Tuning a minibinder against a Bacillota nucleotidyltransferase domain

The starting design is a helical minibinder of 86 residues, and its target is a nucleotidyltransferase domain-containing protein from Bacillota.

Target: MNAQTNEIPQQYREDIDKALRILKAEGCTEVYLFGSLAEGRFNEGSDIDLAVKGCPKGKYYKIFGKLLMELNHSVDLIDLDRKNDFVRYIEQEGALLYVQ

Starting binder: MEEERERLKRIARAIIRILAEIGRKDEEMQRKLRELEEMAENAGDDDEALKEVAMELAEMADKFPDENEELYRLLYEFFEAYRRLR

Predicted complex (target, then binder):
Amino acid sequence: MNAQTNEIPQQYREDIDKALRILKAEGCTEVYLFGSLAEGRFNEGSDIDLAVKGCPKGKYYKIFGKLLMELNHSVDLIDLDRKNDFVRYIEQEGALLYVQ
Amino acid sequence: MEEERERLKRIARAIIRILAEIGRKDEEMQRKLRELEEMAENAGDDDEALKEVAMELAEMADKFPDENEELYRLLYEFFEAYRRLR
């Protein structure tokens, strides 16, 4: 995790570190945060909003399920390689925070 | 705990029904879905068996590139509910 993520509360940082290990082990090359954690506006119960690039095709639900089961917080997972309208919005207007 | 396991089984059955319709002309997929349904129904208190069923269903869902909101919702609900069991 880089210096920009050090402002995130420790319980979230622990989950983010675990998510990174899972995502890298599954073959994803780039991991980003977005949403409230990326913007520094978090509260108790905030989801961890993750965006990824370079993941092997055909593994989205498998990876999503692993994250949901192993992390202590609820997770959203967005595949930036799908290039749908929501991905375009996030890349243009969302504050993507590169994590690794 | 028994109520949560029955909820997990109901979610798994719902996912299986959707996948069975998607793959209605795929005999191998139909056979595998029947096996997974039996595994879920016979799991008892074996939570690892329920997890294995869900991961296999997720892998099947990953074979279909079209977005399916209902599959997303059901898989999300399953894994969230499973997390509460541990």
């Amino acid at each position: 995790m880089n210096a920009q993520t050090n402002e995130i509360p420790q319980q979230y940082r622990e989950d983010i570190d675990k998510a990174l290990r899972i995502l890298k082990a599954e073959g994803c090359t780039e991991v980003y945060l977005f949403g409230s954690l990326a913007e520094g506006r978090f509260n108790e119960g905030s989801d961890i909003d993750l965006a990824v690039k370079g993941c092997p095709k055909g593994k989205y639900y498998k990876i999503f399920g692993k994250l949901l089961m192993e992390l202590n917080h609820s997770v959203d997972l967005i595949d930036l390689d799908r290039k749908n309208d929501f991905v375009r919005y996030i890349e243009q207007e969302g504050a993507l925070l590169y994590v690794q | 705990m028994e109520e949560e396991r029955e909820r997990l089984k109901r979610i798994a059955r719902a996912i299986i029904r959707i996948l069975a319709e998607i793959g209605r002309k795929d005999e191998e997929m139909q056979r595998k879905l029947r096996e997974l349904e039996e595994m879920a129904e016979n799991a008892g208190d074996d939570d690892e068996a329920l997890k294995e069923v869900a991961m296999e269903l997720a892998e099947m869902a990953d074979k279909f590139p079209d977005e399916n909101e209902e599959l997303y919702r059901l898989l999300y609900e399953f894994f969230e509910a499973y997390r509460r069991l541990r």

The binder docks through its third and fourth helices. On helix 3, Ala58 and Ala61 rest against target Tyr61, while Asp62 hydrogen-bonds to the backbone of target Tyr60, Tyr61 and Lys62. On helix 4, Tyr72, Tyr76, Phe79 and Tyr82 cover the target helix from Tyr60 to Met69. Between the two helices, binder Glu67 forms a salt bridge with target Arg82.

All structures here, and all verdicts on binding, are computed rather than measured. Each variant is built on and compared with the reference, the best design so far.

1. Is the Y76L, F79L, Y82F variant a stronger or weaker binder than the reference? Prediction: much weaker. These helix 4 aromatics normally cover target Phe64, Gly65, Leu68 and Met69, and the variant finds no reliable pose. Shrinking them together may leave too poor a fit, though no single mutation can be blamed.

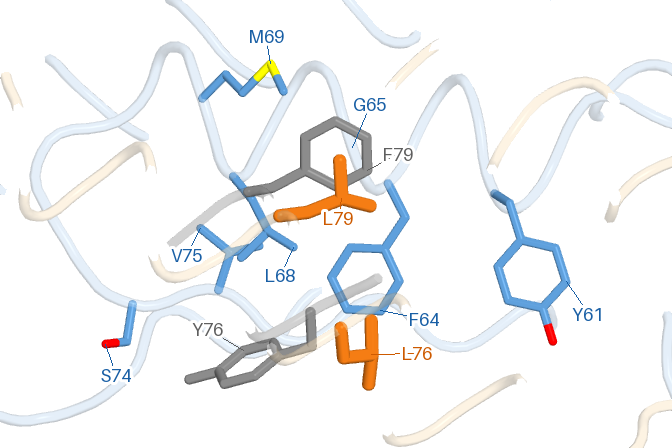
Close-up of F79L and Y76L near target Phe64, Leu68 and Met69, with old side chains gray, new ones orange and target residues blue. Each close-up shows one of several predicted models, with close polar atoms joined by dashes; the text follows the consensus of the predictions, so the two can differ.

2. Where does the Y82F, R83E, R86K variant stand relative to the reference? Prediction: far behind it. Binder Tyr82 loses its contact with target Met69, and the arginines' hydrogen bonds to the backbone of target Leu68, Met69 and Asn72 disappear. Glu83 only grazes Leu68. Glutamate cannot donate hydrogen bonds to backbone carbonyls, which may be part of the cost.

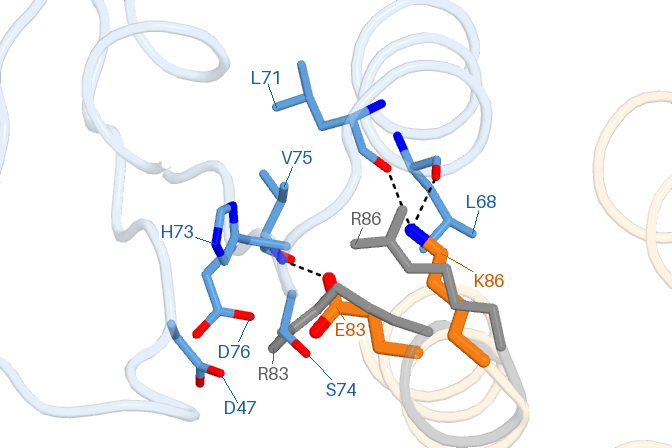
Close-up of R83E and R86K near target Leu68, Leu71 and His73, with the old binder laid onto the new pose.

3. Could Y76I, F79L and R86N give the binder a tighter hold? Prediction: no, a far looser one. Rings that lay on target Phe64, Leu68 and Met69 are replaced, as is the arginine bonded to the Met69 backbone, and no dependable pose emerges. F79L is shared with the first variant, making it a suspect, but it is not isolated.

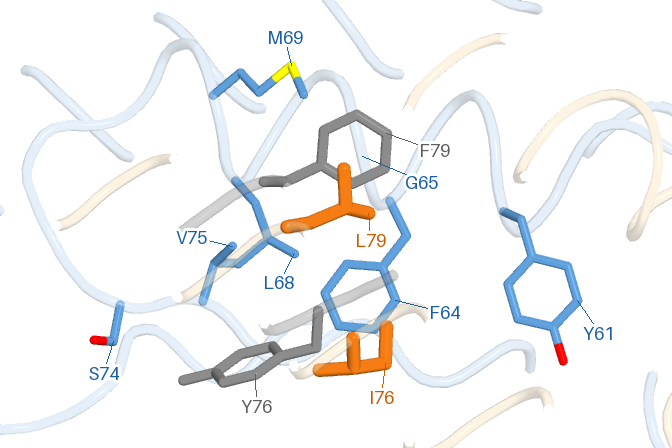
Close-up of F79L and Y76I near target Phe64, Gly65, Leu68 and Met69.

4. True or false: with A61Q, the binder no longer binds as well as the reference. Prediction: true, it binds less well. Gln61, on helix 3, keeps alanine's contact with target Tyr61 and adds a hydrogen bond to it. The contacts do not explain the decline; perhaps the longer polar side chain is awkward to accommodate.

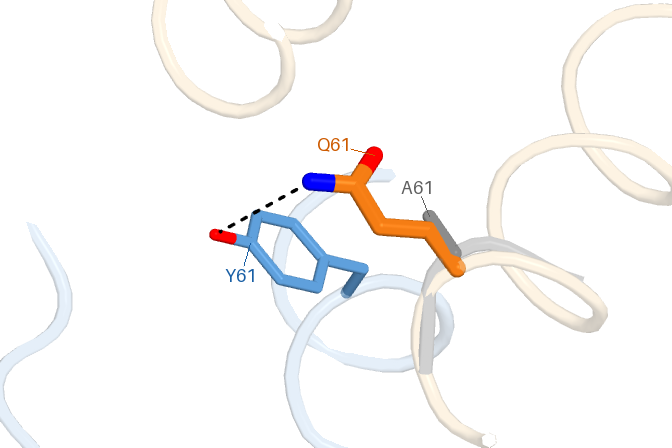
Close-up of A61Q beside target Tyr61.

5. Is the Y76M variant a stronger binder? Prediction: no, it binds about as well. Methionine covers target Phe64 and Leu68 as tyrosine does and also reaches Tyr61, while binder Glu67 loses its salt bridge to target Arg82. An aromatic ring seems dispensable at position 76.

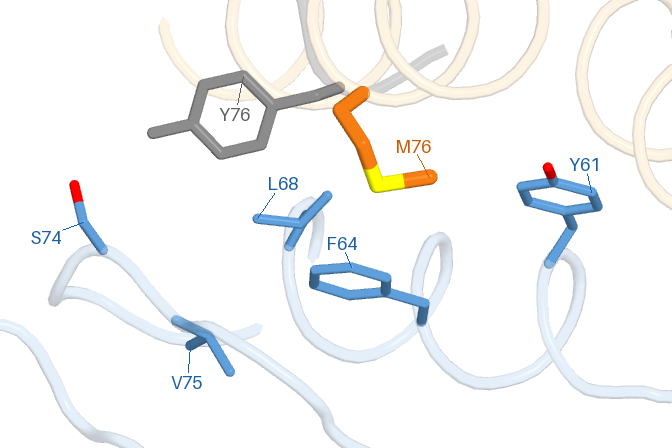
Close-up of Y76M among target Tyr61, Phe64 and Leu68.

6. Does F79Y make a stronger or weaker binder? Prediction: much weaker. The ring still lies on target Gly65, Leu68 and Met69, but binder Glu67 loses its salt bridge and binder Glu80 leaves target Leu68. The only addition is a hydroxyl, which probably finds neither room nor a partner on this nonpolar patch.

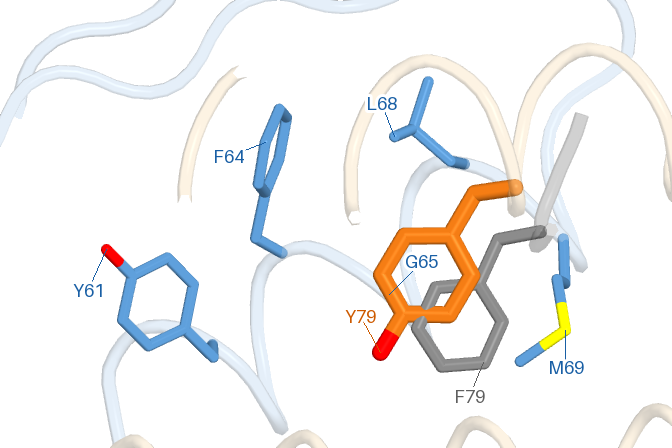
Close-up of F79Y against target Gly65, Leu68 and Met69.

7. How does the Y76A variant compare with the reference? Prediction: it comes out ahead. Alanine touches target Phe64 but gives up Leu68. Binder Tyr72 gains a hydrogen bond to the backbone of target Leu77, while binder Arg83 loses one to Asn72. Removing bulk may let helix 4 settle more comfortably. Y76A is carried forward into the reference.

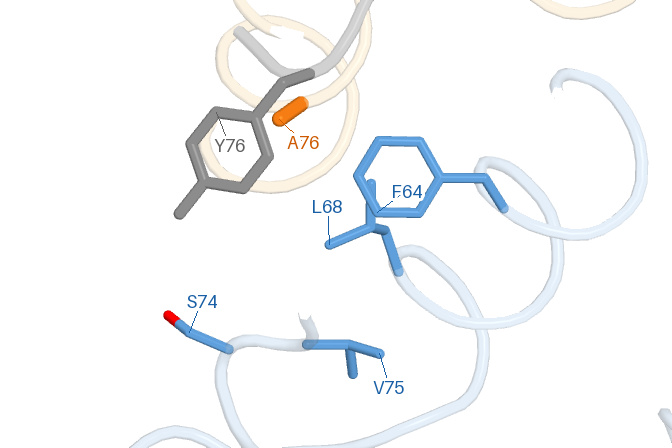
Close-up of Y76A near target Phe64 and Leu68.

8. Could A61T, F79S and R83I tighten the hold on the target? Prediction: no, they loosen it greatly. No convincing pose is found. Threonine adds a branch beside target Tyr61, serine removes the ring over Leu68 and Met69, and isoleucine cannot supply arginine's bond to the Leu68 backbone. Any of these could contribute.

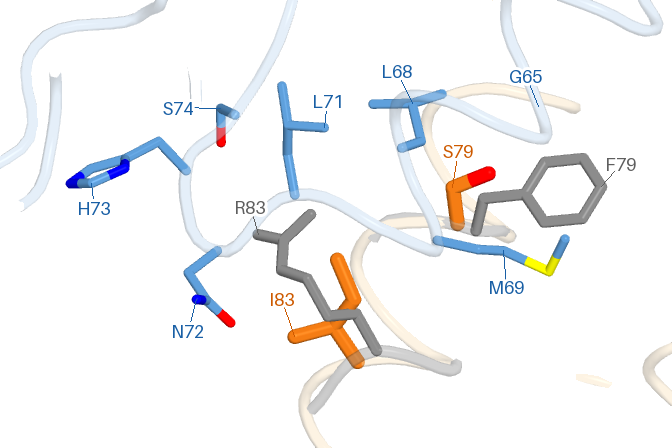
Close-up of R83I and F79S near target Gly65, Leu68 and Met69, with the variant laid onto the earlier design's pose.

9. True or false: with E59D, E67Q and A76L, the binder falls short of the reference. Prediction: true, it binds less well. Asp59 brushes target Lys62 just as glutamate does, but Gln67 loses target Arg82 and Asn84. Leu76 adds target Tyr61 to its Phe64 contact, while binder Tyr72 comes away from target Tyr60, Phe64 and Asp76. Gains elsewhere, including a salt bridge from binder Lys51 to target Glu70, do not compensate. Leucine may displace Tyr72, though the effects cannot be separated.

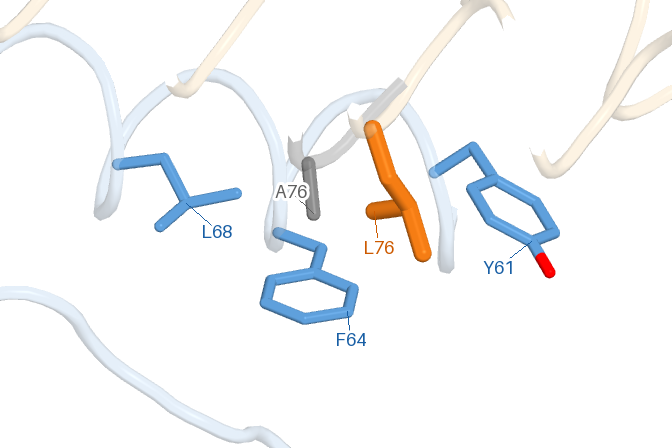
Close-up of A76L among target Tyr61, Phe64 and Leu68.

10. Is the F79D variant a stronger binder? Prediction: no, it is far weaker. Aspartate makes no lasting contact with the target, and the binder adopts another pose. Burying a charge against target Gly65, Leu68 and Met69, where phenylalanine sits, would probably be costly.

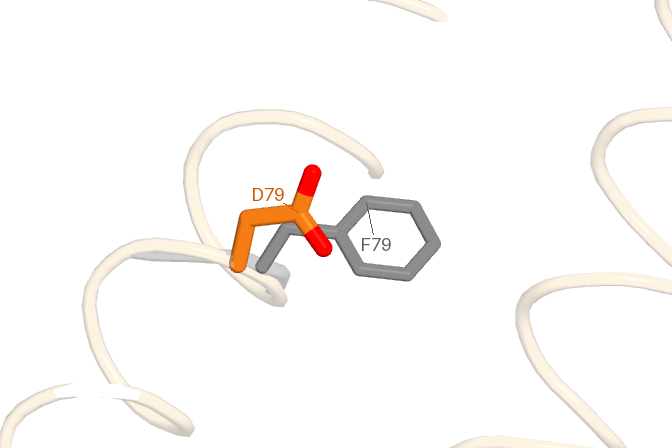
Close-up of F79D, with the old binder laid onto the new pose and no target residue drawn.

11. Is the E67D variant stronger or weaker than the reference? Prediction: neither, about on par. The shorter acid keeps the salt bridge to target Arg82 and the hydrogen bond to Asn84. It packs less against Arg82, which gains a bond to the backbone of binder Pro65. The loop apparently accommodates either length.

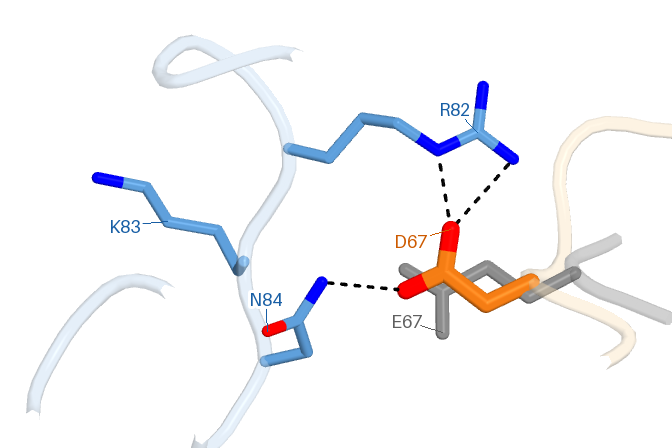
Close-up of E67D near target Arg82, Lys83 and Asn84.

12. Where does the E67F variant stand? Prediction: ahead of the reference. Phenylalanine gives up the links to target Arg82 and Asn84 and lies against target Tyr60, while the binder's Pro65 backbone bonds to Arg82. Covering an aromatic ring seems worth more here than a salt bridge that water can compete with. E67F joins the reference.

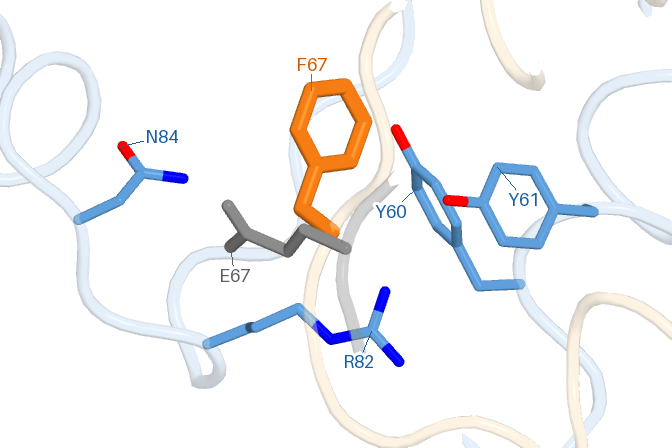
Close-up of E67F near target Tyr60, Tyr61, Arg82 and Asn84.

13. Could I15M, Y72K and Y82W give a tighter hold? Prediction: yes, a tighter hold. Lys72 keeps tyrosine's contacts with target Tyr60, Phe64 and the Leu77 backbone, and turns a hydrogen bond with target Asp76 into a salt bridge. Trp82 stays on target Met69, and Met15, in helix 1, is off the interface. Nearby packing shifts, with binder Phe67 reaching target Tyr61 and binder Phe79 leaving Gly65. The charge pair is a plausible contributor, but credit belongs to the group, and all three enter the reference.

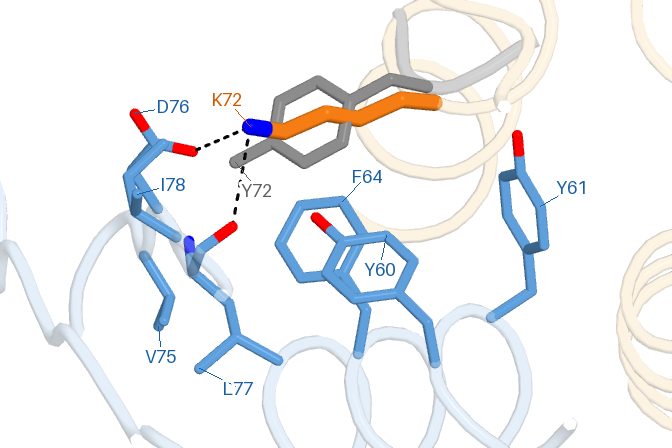
Close-up of Y72K among target Tyr60, Phe64, Asp76 and Leu77.

14. True or false: with A58E, the binder no longer matches the reference. Prediction: true, it binds far less well. Ala58, on helix 3, sits against target Tyr61, whereas glutamate holds no stable contact and the pose changes. The spot is probably too tight and nonpolar for a long, charged side chain.

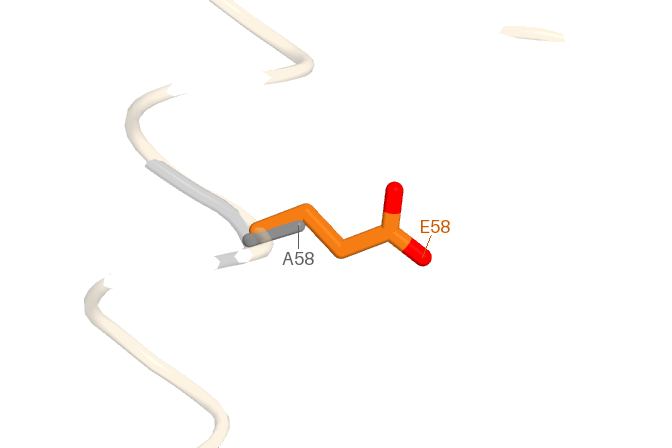
Close-up of A58E, with the old binder laid onto the new pose and no target residue drawn.

15. Is the D62N variant a stronger binder? Prediction: no, it is weaker. Asparagine keeps the bonds to the backbone of target Tyr60 and Tyr61 but loses the one to Lys62, and binder Glu59 also slips off Lys62. Backbone NH groups at the start of a helix welcome a carboxylate, so a neutral amide is probably a poorer cap.

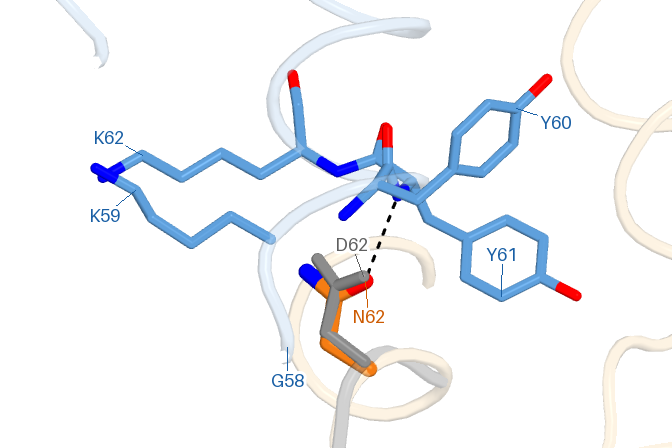
Close-up of D62N beside target Gly58, Lys59, Tyr60, Tyr61 and Lys62.

16. Is the E21R, M29I, R83K variant stronger or weaker? Prediction: neither, it is about on par with the reference. Positions 21 and 29, in helices 1 and 2, do not engage the target. Lys83 keeps arginine's bond to the backbone of target Leu68 and adds one to Leu71, with no evident benefit.

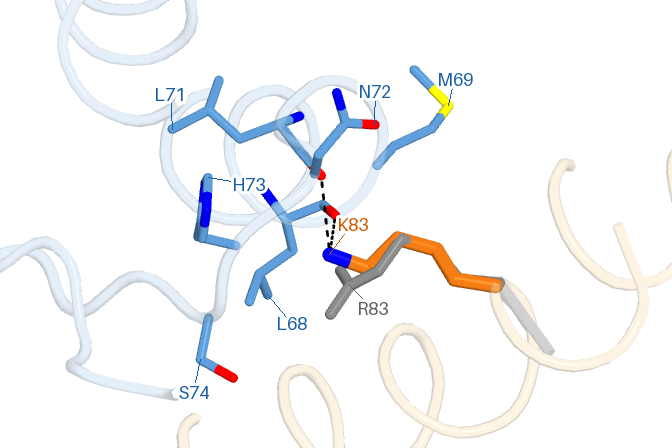
Close-up of R83K near target Leu68, Leu71 and Asn72.

17. Where does R83K alone stand? Prediction: level with the reference. Lysine again bonds to the backbone of target Leu68 and Leu71. Either positive side chain seems able to serve the carbonyls at the end of this target helix.

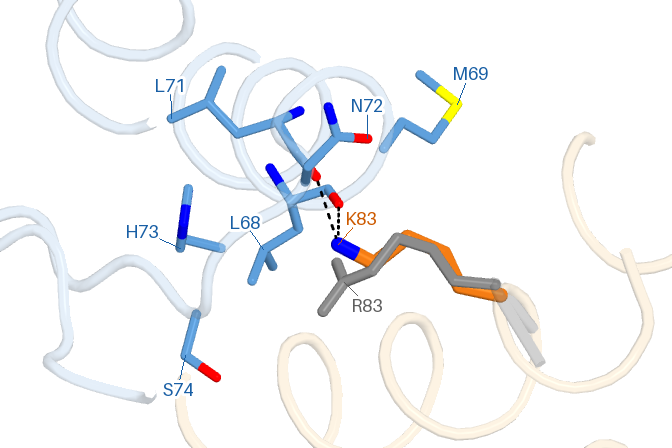
Close-up of R83K beside target Leu68, Met69 and Leu71.

18. Could E3M, M60V and R83K tighten the hold? Prediction: no, it stays similar. Binder positions 3 and 60, in helices 1 and 3, make no regular target contact before or after. Lys83 repeats its backbone bonds, and binder Glu59 loses target Lys62 at no apparent cost.

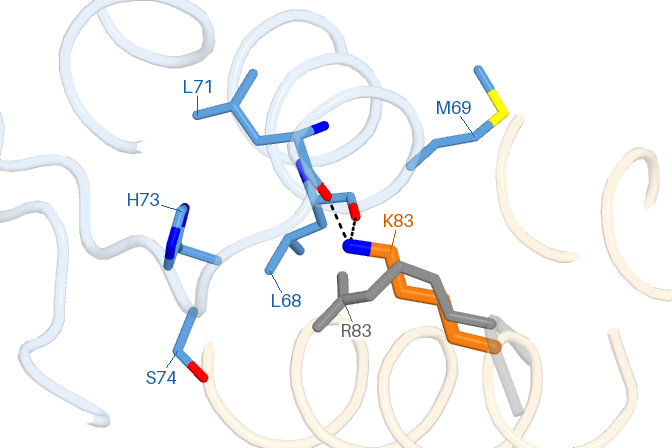
Close-up of R83K near target Leu68, Leu71 and His73.

The best design overall is variant 13, carrying I15M, E67F, Y72K, Y76A and Y82W. It is predicted to bind far better than the starting design, with a confidently modelled interface.

Final binder: MEEERERLKRIARAMIRILAEIGRKDEEMQRKLRELEEMAENAGDDDEALKEVAMELAEMADKFPDFNEELKRLLAEFFEAWRRLR

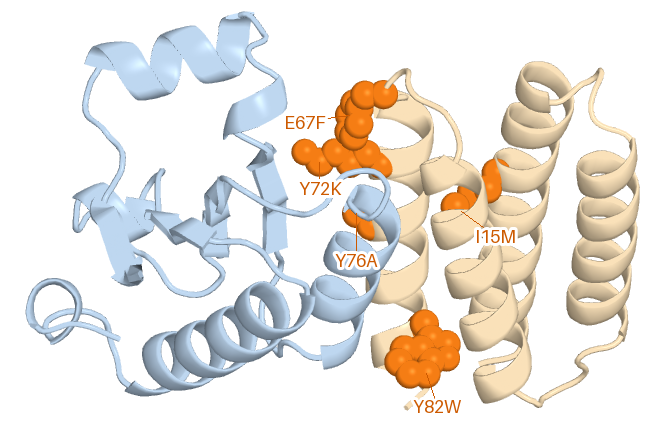
The whole final complex, with the target pale blue, the binder pale orange and side chains that differ from the start as orange spheres.

The predictions favor a close, mostly nonpolar fit along the target helix from Tyr60 to Met69, with polar anchors at both ends. On the binder, that means alanines at 58 and 61 against target Tyr61, Phe67 on target Tyr60, a small residue at 76 over target Phe64, and Phe79 on target Leu68 and Met69. Asp62 caps the start of that helix, and arginine or lysine at 83 meets its end. Lys72, paired with target Asp76, and Trp82, on target Met69, are favored as part of a group.

The predictions disfavor a hydroxyl or an acid at binder position 79, longer polar side chains at 58 or 61, and a neutral amide at 62. An extra hydrogen bond or contact is not, by itself, a reason to expect tighter binding.